# Fitting a minibinder to YttP

How can a small protein cover a surface that is both oily and charged? On YttP, a putative HTH-type transcriptional regulator from Roseimaritima, the site mixes methionines and phenylalanines with arginines, acids and amides. A binder must bury the hydrocarbon without leaving polar groups stranded, cut off from water and lacking partners.

The target sequence, possibly one domain of the protein: MAQPVPEDDTRRRILDAAGPIFAQMGFSKATVRDICSAAKVNVASVGYHFGDKMGLYLSLVRQIRKAREAAFPMPELEGTAEQHLYQQVYLLLQRMQSGDCSGWEAQLMMREMQNPTEAFREMVEEYFRPLFERIQQTAAEILQAPVAPHQLEQIALSIVGQCFHFRVSEKTIQQLIPAPRLSAHYGLEDLACHVSAFTLASLTSASYNECLSRFHESSCHE

The starting binder, 66 residues long: GVEELVKEAYNAAQGDPKYIDQAAKVLEQYEKGEITKKEFEDQMVEIENQALKKHGKIYAYFFQAF

Backbone model:
Amino acid sequence: MAQPVPEDDTRRRILDAAGPIFAQMGFSKATVRDICSAAKVNVASVGYHFGDKMGLYLSLVRQIRKAREAAFPMPELEGTAEQHLYQQVYLLLQRMQSGDCSGWEAQLMMREMQNPTEAFREMVEEYFRPLFERIQQTAAEILQAPVAPHQLEQIALSIVGQCFHFRVSEKTIQQLIPAPRLSAHYGLEDLACHVSAFTLASLTSASYNECLSRFHESSCHE
Amino acid sequence: GVEELVKEAYNAAQGDPKYIDQAAKVLEQYEKGEITKKEFEDQMVEIENQALKKHGKIYAYFFQAF
């Protein structure tokens, strides 16, 4: 049986050791030496495979994100814009409900979001923005009329916010809603249907811009 | 460095005075020579980790959505 190429095995060992170390110590305190010691590789290996500590960190973030996408891929969007909306909402809810905050990957992402490195810009541009723009595109297809960019942005953020709320406020919701209704009507498919239907009714009504004008006119007179 | 670790702990604290006061105390002890540089670094990272555990879940959920 052929052994793996040493470069591939060495690179993988470095990444496997780096994750927990960056998560526990932070980017600033973690050293290439500590990581190489834990990986049982020569210190020069980081320079060779990753360039420097930042290059190693970026590679780790990319690996985490790629694994997440493989676990919860965007399905082939099929059918009407309405069906696309449901598929996107379902994916958001599924991803949020599947999350676990106890592992080193979650700890690393908490650190990155609180103390951004160079990786944060890449995360926004390569991972957050494409889904955000896809949701905006679906909303625009449903509206069938030109709208200002900020309106599509706010619509997409409202969709994400609804999905996010069910996860973030889970304990509060469990106190507000009787347990029989919670178990009967708050499953993944139930919520995906609700958020999609609520959004769709909002966007297909002739009244969205009309209603918005009512509030803007009232606000402007003050 | 020292400044970087203090900044990271303060950011994770999200304005929570418990963690801000802890970080300030550890920095003062180091500046007075009461603890070593290694002790300072270990304690500051621990404060940051505790603050992230208390205040950081919202960011993990956000990342998980995208």
């Amino acid at each position: 049986m052929a052994q793996p190429v040493p470069e591939d095995d060495t690179r993988r060992r470095i990444l496997d050791a780096a994750g927990p170390i960056f998560a526990q110590m932070g980017f600033s305190k973690a050293t290439v030496r500590d990581i190489c010691s834990a990986a049982k590789v020569n210190v020069a290996s980081v320079g060779y495979h990753f360039g420097d500590k930042m290059g190693l960190y970026l590679s780790l973030v990319r690996q985490i994100r790629k694994a997440r996408e493989a676990a919860f891929p965007m399905p082939e969007l099929e059918g009407t814009a309405e069906q696309h909306l449901y598929q996107q909402v379902y994916l958001l809810l599924q991803r949020m409900q599947s999350g676990d905050c106890s592992g080193w990957e979650a700890q690393l992402m908490m650190r990155e979001m609180q103390n951004p490195t160079e990786a944060f810009r890449e995360m926004v541009e390569e991972y957050f923005r494409p889904l955000f723009e896809r949701i905006q595109q679906t909303a625009a297809e449903i509206l069938q009329a030109p709208v200002a960019p900020h309106q599509l942005e706010q619509i997409a953020l409202s969709i994400v916010g609804q999905c996010f709320h069910f996860r973030v406020s889970e304990k509060t919701i469990q106190q507000l809603i009787p347990a029989p209704r919670l178990s009967a009507h708050y499953g993944l498919e139930d919520l995906a249907c609700h958020v999609s239907a609520f959004t769709l009714a909002s966007l297909t009504s002739a009244s969205y811009n009309e209603c918005l004008s009512r509030f803007h006119e009232s606000s402007c007179h003050e | 460095g020292v400044e970087e670790l203090v900044k990271e702990a303060y950011n994770a604290a999200q304005g929570d005075p418990k963690y801000i006061d802890q970080a300030a105390k550890v920095l003062e002890q180091y500046e007075k020579g009461e603890i070593t540089k290694k002790e300072f670094e270990d304690q500051m990272v621990e404060i940051e980790n505790q603050a992230l555990k208390k205040h950081g879940k919202i960011y993990a959920y956000f990342f998980q959505a995208f």

Every structure and binding outcome here is computed, with nothing measured in the lab. The starting binder meets the target mainly through helix 3 and its terminal F66, with further contacts from helix 1. Mutations always belong to the binder, and each design is compared with the reference, the best design so far.

## 1. K38E and Q64Y

K38 has no steady target contact. Q64 lies against target R68 and G99 and hydrogen-bonds to R68 and the D100 backbone. Suppose we claim that K38E with Q64Y impairs recognition. Is that true?

Not true; predicted recognition improves, and this becomes the reference. Y64 keeps the D100 backbone bond and packs against target R68, G99 and D100, while binder F63 and F66 gain contacts. The broad ring plausibly covers this loop better, although E38, still without a partner, could contribute.

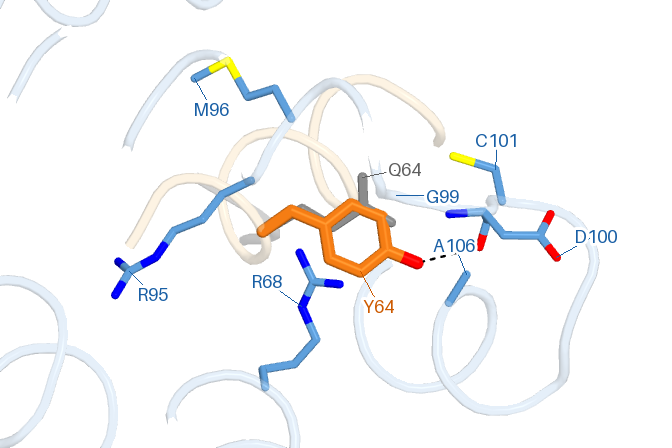
Q64Y near target R68, G99 and D100, with the old side chain gray, the new one orange and target residues blue. Dashes in these pictures mark polar contacts in a single prediction; the text follows the consensus of the predictions, so the two can differ.

## 2. E4K and L52R

E4 hydrogen-bonds to target S28, and L52 rests on target M110, R111 and Q114. With E4K and L52R, is binding tightened or loosened?

Greatly loosened, the prediction says. K4 keeps the S28 bond. R52 bonds to Q114 but brings its positive charge close to R111, and binder E8, Q14 and E48 lose hydrogen bonds. Repulsion is a likely cause.

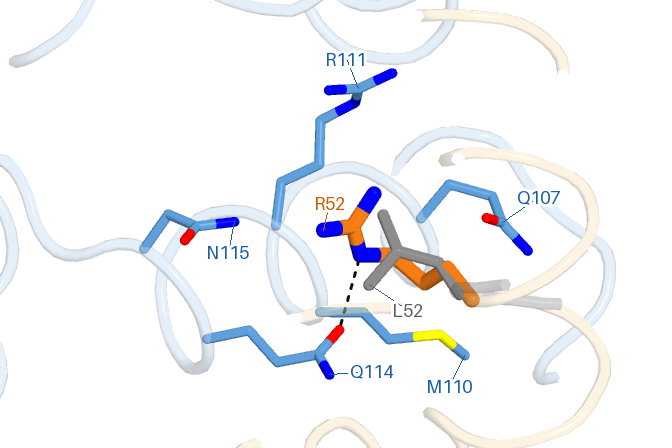
L52R beside target M110, R111 and Q114.

## 3. Q14F and K57R

Q14, in a loop, hydrogen-bonds to target Q114, while K57 touches target C101. True or false: Q14F with K57R strengthens binding.

False; predicted binding gets weaker. F14 only grazes Q114, and R57 keeps C101 but approaches the like charge of target R167. The lost bond, the repulsion or both may be responsible.

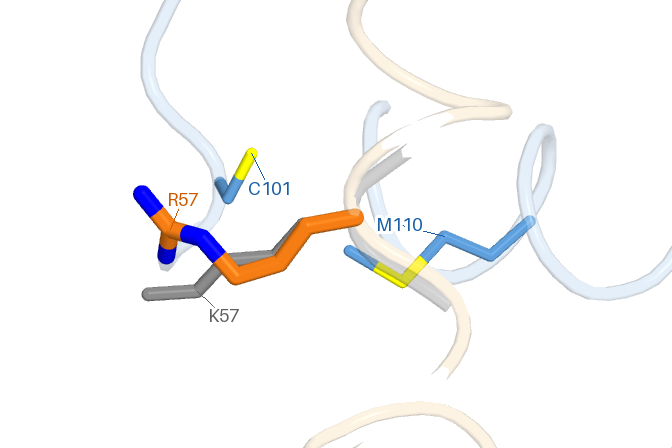
K57R near target C101 and M110.

## 4. Y61F and F63D

Y61 contacts target C101, F164, R167 and V168, hydrogen-bonding to R167. F63 nestles among target I64, R65, R68, M109, M123 and F128. Would Y61F with F63D be a gain or a loss?

A large predicted loss, with no reliable placement of the binder. Burying aspartate among methionines and an aromatic ring should be costly, so F63D is the likelier culprit, though it is not tested alone.

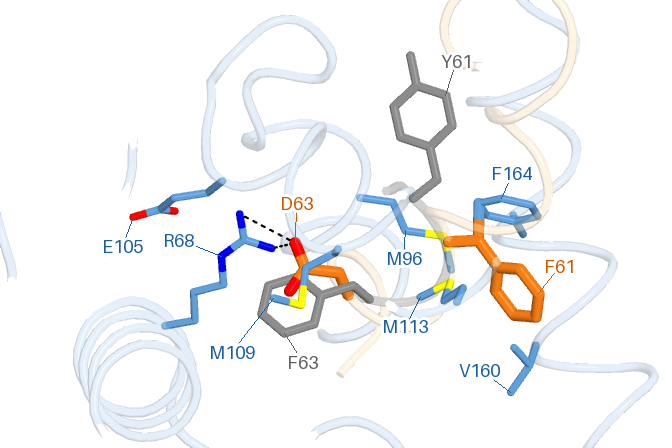
F63D and Y61F with target R68, M109 and F164.

## 5. I58P, Y61V and F63Y

I58 packs against target F164 and V168, Y61 lies beside R167 on that same patch, and F63 fills the target's methionine-lined pocket. Do I58P, Y61V and F63Y disrupt association?

Yes, predicted association is severely disrupted, and the binder's position becomes uncertain. Changing three nearby residues together may unsettle this end of helix 3, but no contacts are available to single one out.

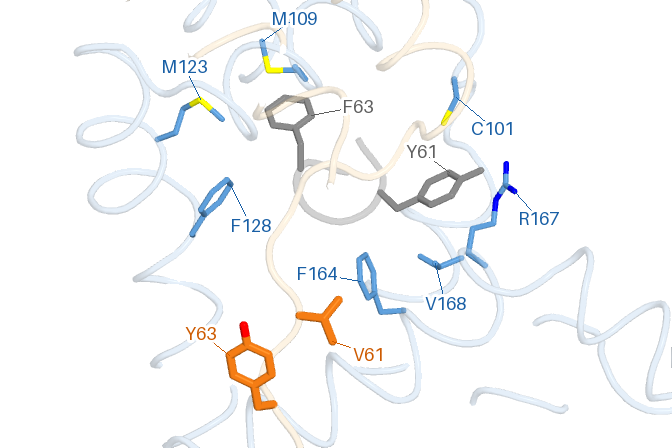
F63Y and Y61V laid onto the reference's pose, near target M109, F128, F164 and R167.

## 6. E46R, E48D, I58V and F63R

E46 brushes target Q24, and E48 forms a salt bridge with target R111 and a hydrogen bond with N115. I58 and F63 sit on the target's hydrophobic patches. Is the variant with E46R, E48D, I58V and F63R predicted to be the better binder?

No, it is predicted far worse, without a dependable complex. Arginine at 63 would carry charge into an oily pocket bordered by target arginines, and the shorter D48 might not reach R111. Either could matter.

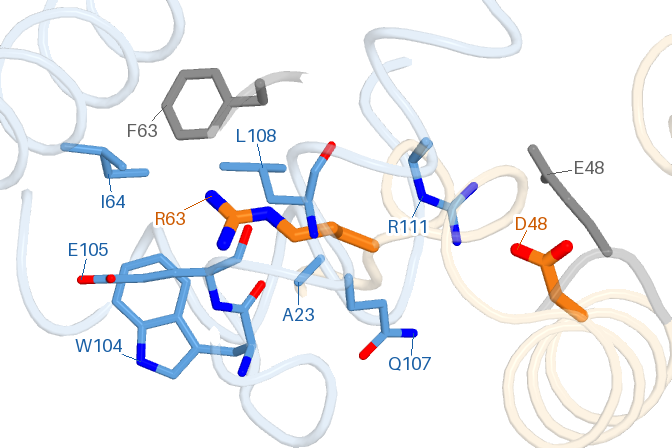
F63R and E48D laid onto the reference's pose, near target I64, E105 and R111.

## 7. E8P and A12V

In helix 1, E8 packs against target N115 and makes a backbone hydrogen bond with it, while A12 scarcely reaches target Q114. Is it true that E8P with A12V would impair recognition?

True, predicted recognition is impaired. V12 now packs against Q114 and P8 keeps the backbone bond, but the packing on N115 goes, as do binder E4's bond to target S28 and binder L52's contact with Q114. Proline may distort this helix.

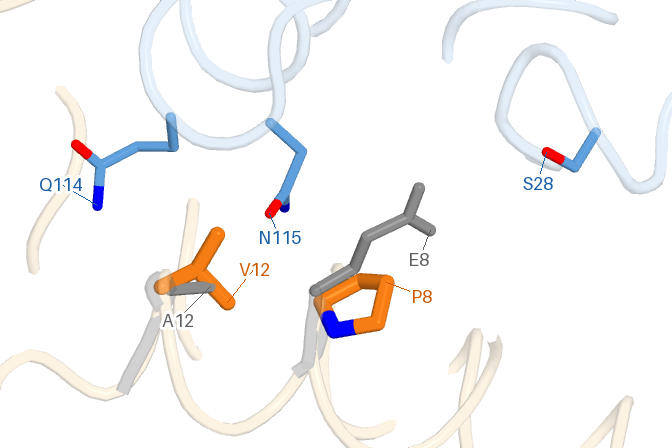
E8P and A12V beside target S28, Q114 and N115.

## 8. E8K, V45Y, E46K and N49K

E8 meets target N115, V45 packs against target M25 and K29, and E46 grazes target Q24. N49 hydrogen-bonds to target Q107, R111 and the Q24 backbone. Do E8K, V45Y, E46K and N49K tighten or loosen binding?

They loosen it sharply in the prediction, leaving no trustworthy arrangement. Lysine cannot both donate and accept hydrogen bonds as asparagine does, and the added positive charge may repel K29 and R111. Tyrosine could also crowd position 45.

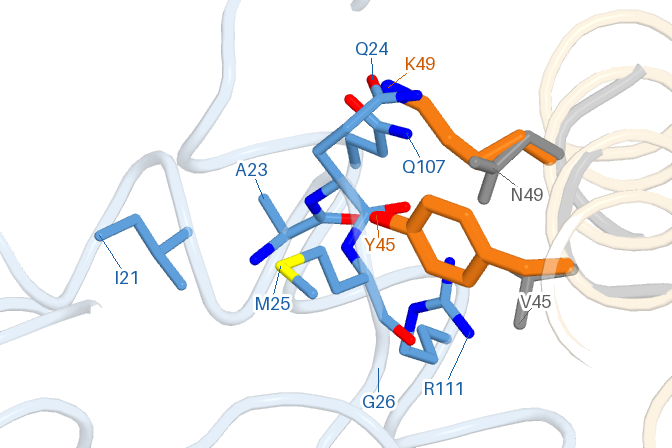
N49K and V45Y laid onto the reference's pose, near target Q24, M25, Q107 and R111.

## 9. E4Y, D42H and Y64K

E4 bonds to target S28, D42 forms a salt bridge with target K29, and Y64 covers target R68, G99 and D100. True or false: E4Y, D42H and Y64K strengthen binding.

False; predicted binding is much weaker, and the binder finds no clear position. Histidine probably forfeits the salt bridge, while lysine replaces a ring with a positive charge near R68. Their effects cannot be separated.

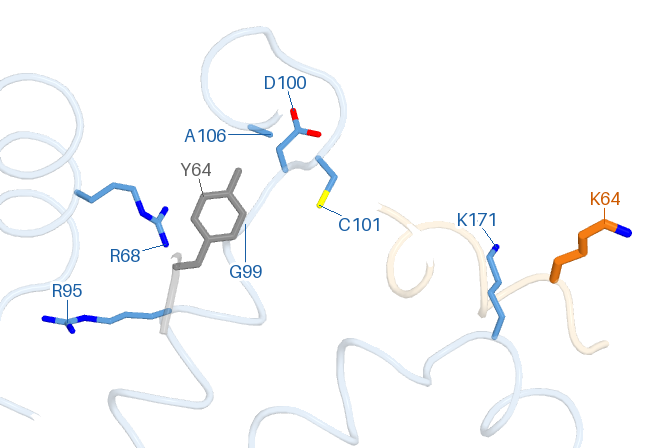
Y64K laid onto the reference's pose, near target R68, G99 and D100.

## 10. E8R and F63L

E8 lies against target N115, and F63 sits by target M109, M123 and F128. Would E8R with F63L be a gain or a loss?

A heavy predicted loss, with the docking left uncertain. Leucine is hydrophobic but may fill the pocket less well than a ring. The charge reversal at position 8 could also be responsible.

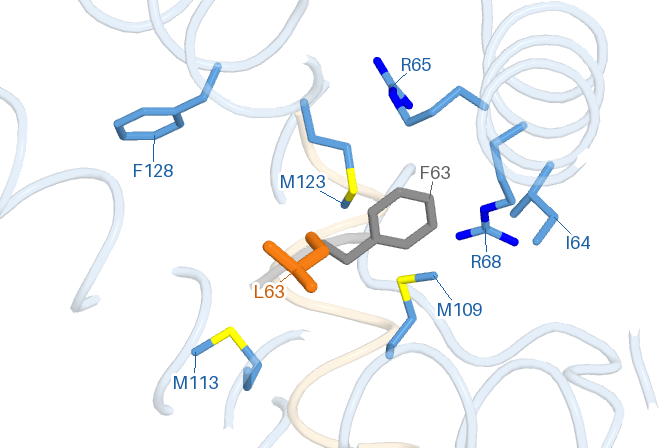
F63L among target M109, M123 and F128.

## 11. A12Y, K57Y, Y59F and F63Y

A12 hardly touches target Q114, and K57 contacts target C101. Y59 packs against target M113 and Q114, bonding to the latter, and F63 occupies its pocket. Do A12Y, K57Y, Y59F and F63Y disrupt association?

No, predicted association is promoted, and this becomes the reference. Y12 packs against target R111, Q114 and N115 and hydrogen-bonds to R111 and N115. Y57 makes only light contacts, F59 keeps its packing without the hydrogen bond, and Y63 stays against target M109, M123 and F128.

Tyrosine's reach at position 12 may outweigh the bonds that binder E4, Q14 and E48 lose, but the credit belongs to the whole set. F63Y, also present in design 5, is evidently tolerable in this company.

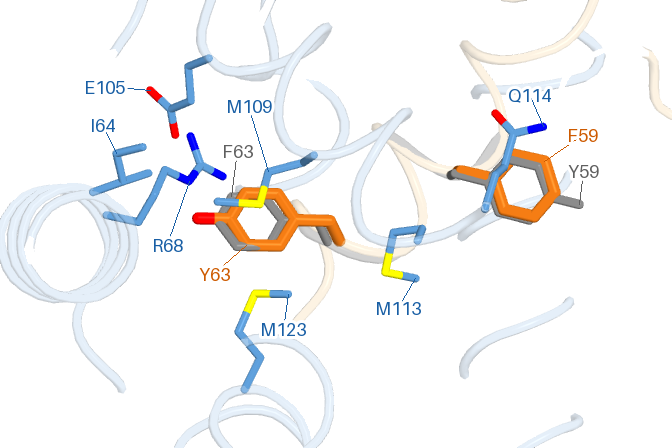
F63Y and Y59F near target M109, M113, Q114 and M123.

## 12. E4Q and Y61V

E4 now has no steady contact. Y61 still touches target C101, F164, R167 and V168 and bonds to R167. Is the variant with E4Q and Y61V predicted to be the better binder?

Yes, predicted better, and it takes over as the reference. Q4 merely brushes target S28. V61 packs against target M96, F164, R167 and V168, while binder Y57 gains the R167 bond and packs on V168, and binder Y64 reaches C101. The smaller valine seems to make room for these rings. Design 5, which also carries Y61V, has no tyrosine at 57.

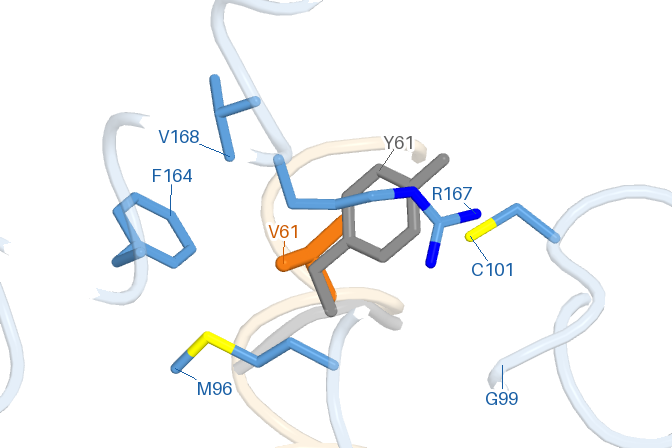
Y61V among target M96, F164, R167 and V168.

## 13. V61Y and Y63F

V61 sits by target M96 and F164. Y63, in this reference, fills its pocket and hydrogen-bonds to target E105. If we say that restoring the original residues with V61Y and Y63F impairs recognition, is that true?

True, predicted recognition suffers. Y61 reclaims target R167 and C101, binder Y57 and Y64 lose their recent gains, and F63 lacks the E105 bond. This supports the idea that rings compete for space around position 61, although the missing hydroxyl at 63 may count too.

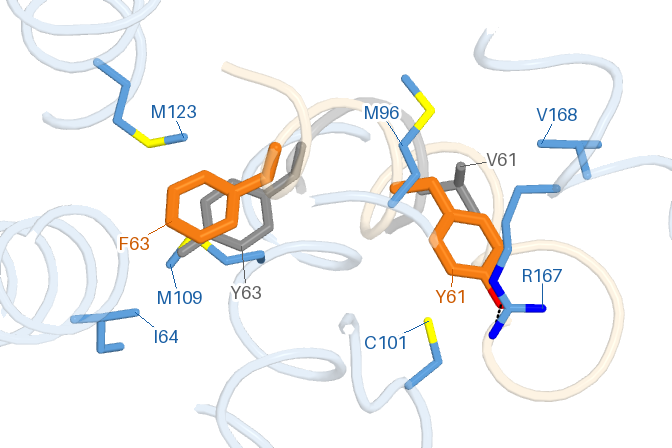
Y63F and V61Y near target M109, M123, C101 and R167.

## 14. D42Q and G56F

D42 pairs with target K29, while G56 lies just within reach of target M110 and Q114. With D42Q and G56F, is binding tightened or loosened?

Loosened drastically, by prediction, with no credible complex. Glutamine cannot make the salt bridge, and a ring may not fit where glycine sits. Both designs that replace D42 fare badly, but each carries other changes.

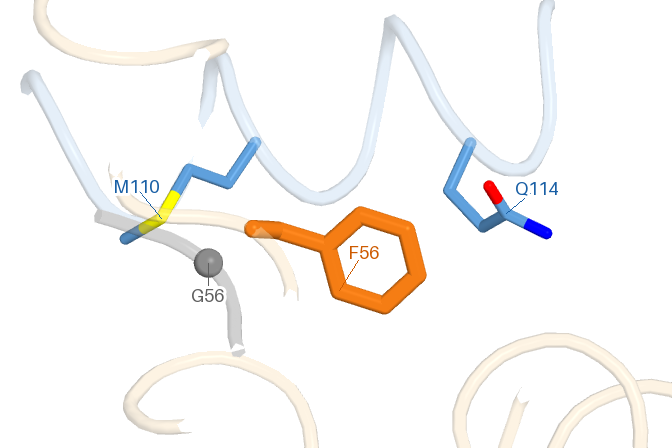
G56F beside target M110 and Q114.

## 15. F59S and F62W

F59 packs against target M113 and Q114, and F62 against target M113 and F164. True or false: F59S with F62W strengthens binding.

False; predicted binding falls steeply. S59 still touches M113 and bonds to Q114, but W62 loses M113 and binder Y63 loses target F128. Shrinking one ring and enlarging another probably spoils the fit, and the new hydrogen bond does not compensate.

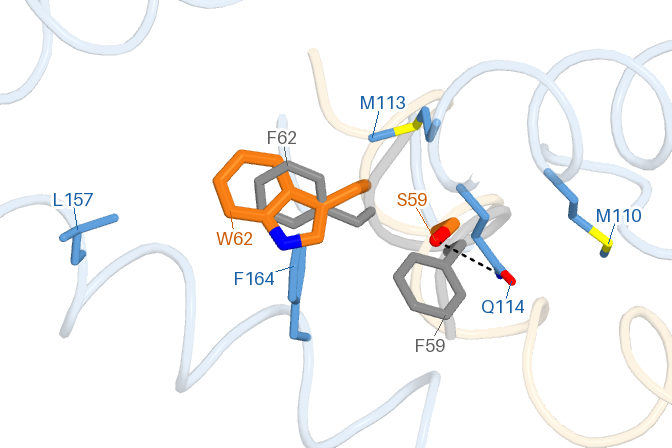
F59S and F62W near target M113, Q114 and F164.

## 16. K53D, H55Y and I58P

Neither K53 nor H55 has a steady target contact, and I58 now rests on target V168. Would K53D, H55Y and I58P be a gain or a loss?

A predicted gain, giving a new reference. P58 keeps V168, and D53 and Y55 make no steady contacts, so the interface does not explain the improvement. All three mutations of design 5 are now present, which shows how much their effect depends on the surrounding sequence.

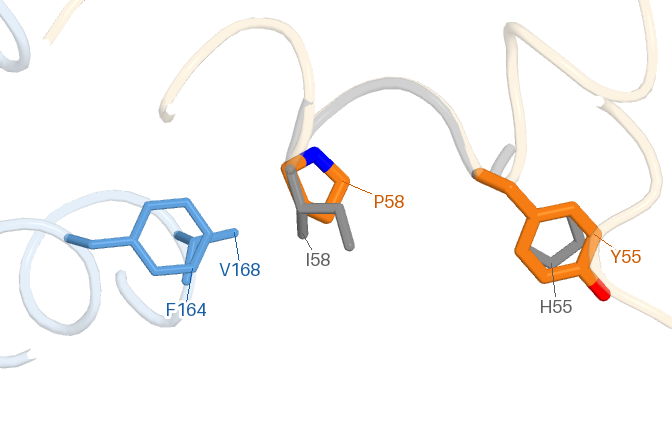
I58P and H55Y with target F164 and V168.

## 17. E46D and N49E

E46 has no steady contact here, while N49 still bonds to target Q107, R111 and the Q24 backbone. Do E46D and N49E disrupt association?

Yes, predicted association is badly disrupted, and the binder cannot be placed reliably. Glutamate might attract R111, but it is longer than asparagine and cannot donate a hydrogen bond to a backbone carbonyl. With design 8, this suggests that position 49 suits a neutral amide better than either charge.

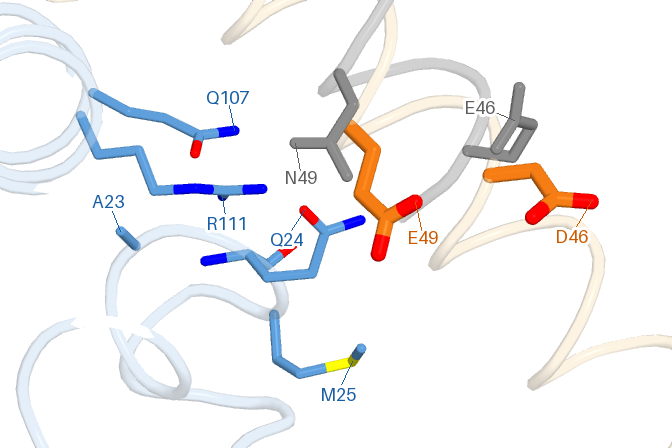
N49E and E46D laid onto the reference's pose, near target Q24, Q107 and R111.

## What this target wants

Design 16 is the best overall, predicted to bind far better than the start and with a confidently modelled interface. It carries forward the mutations of designs 1, 11, 12 and 16.

Its sequence: GVEQLVKEAYNYAQGDPKYIDQAAKVLEQYEKGEITKEEFEDQMVEIENQALDKYGYPFAVFYYAF

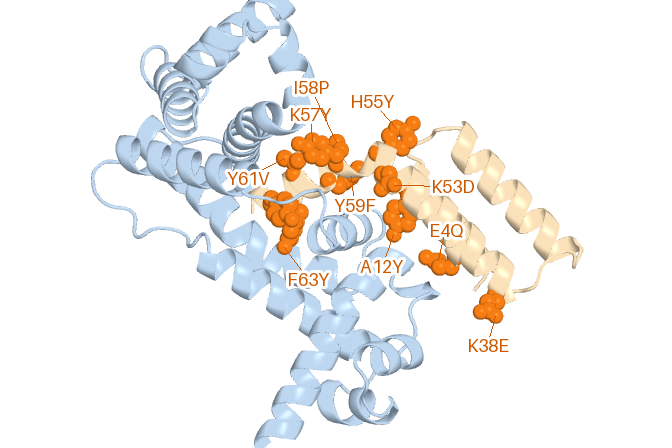
The final complex, with the target pale blue, the binder pale orange and side chains that differ from the start as orange spheres.

The predictions favor an aromatic cluster at the binder's C-terminal end. F59 and F62 cover target M113, Y63 fills the M109, M123 and F128 pocket while bonding to E105, and Y64 lies along the target's G99 to C101 loop. F66, never varied, packs against target F128, L131, F132 and V160. A small hydrophobic residue at 61 is favored when tyrosine at 57 can take over target R167.

Elsewhere, the favored binder pairs the acids D42 and E48 with target K29 and R111, keeps a neutral amide at 49 and leucine at 52, and extends Y12 toward target R111 and N115.

The predictions argue against a charged or nonaromatic residue at 63, either charge at 49, added positive charge near target arginines, proline at 8, bulk at 56, and resizing the rings at 59 and 62. Every mutation is tested alongside others, so these preferences remain inferences, to be judged together with their neighbors.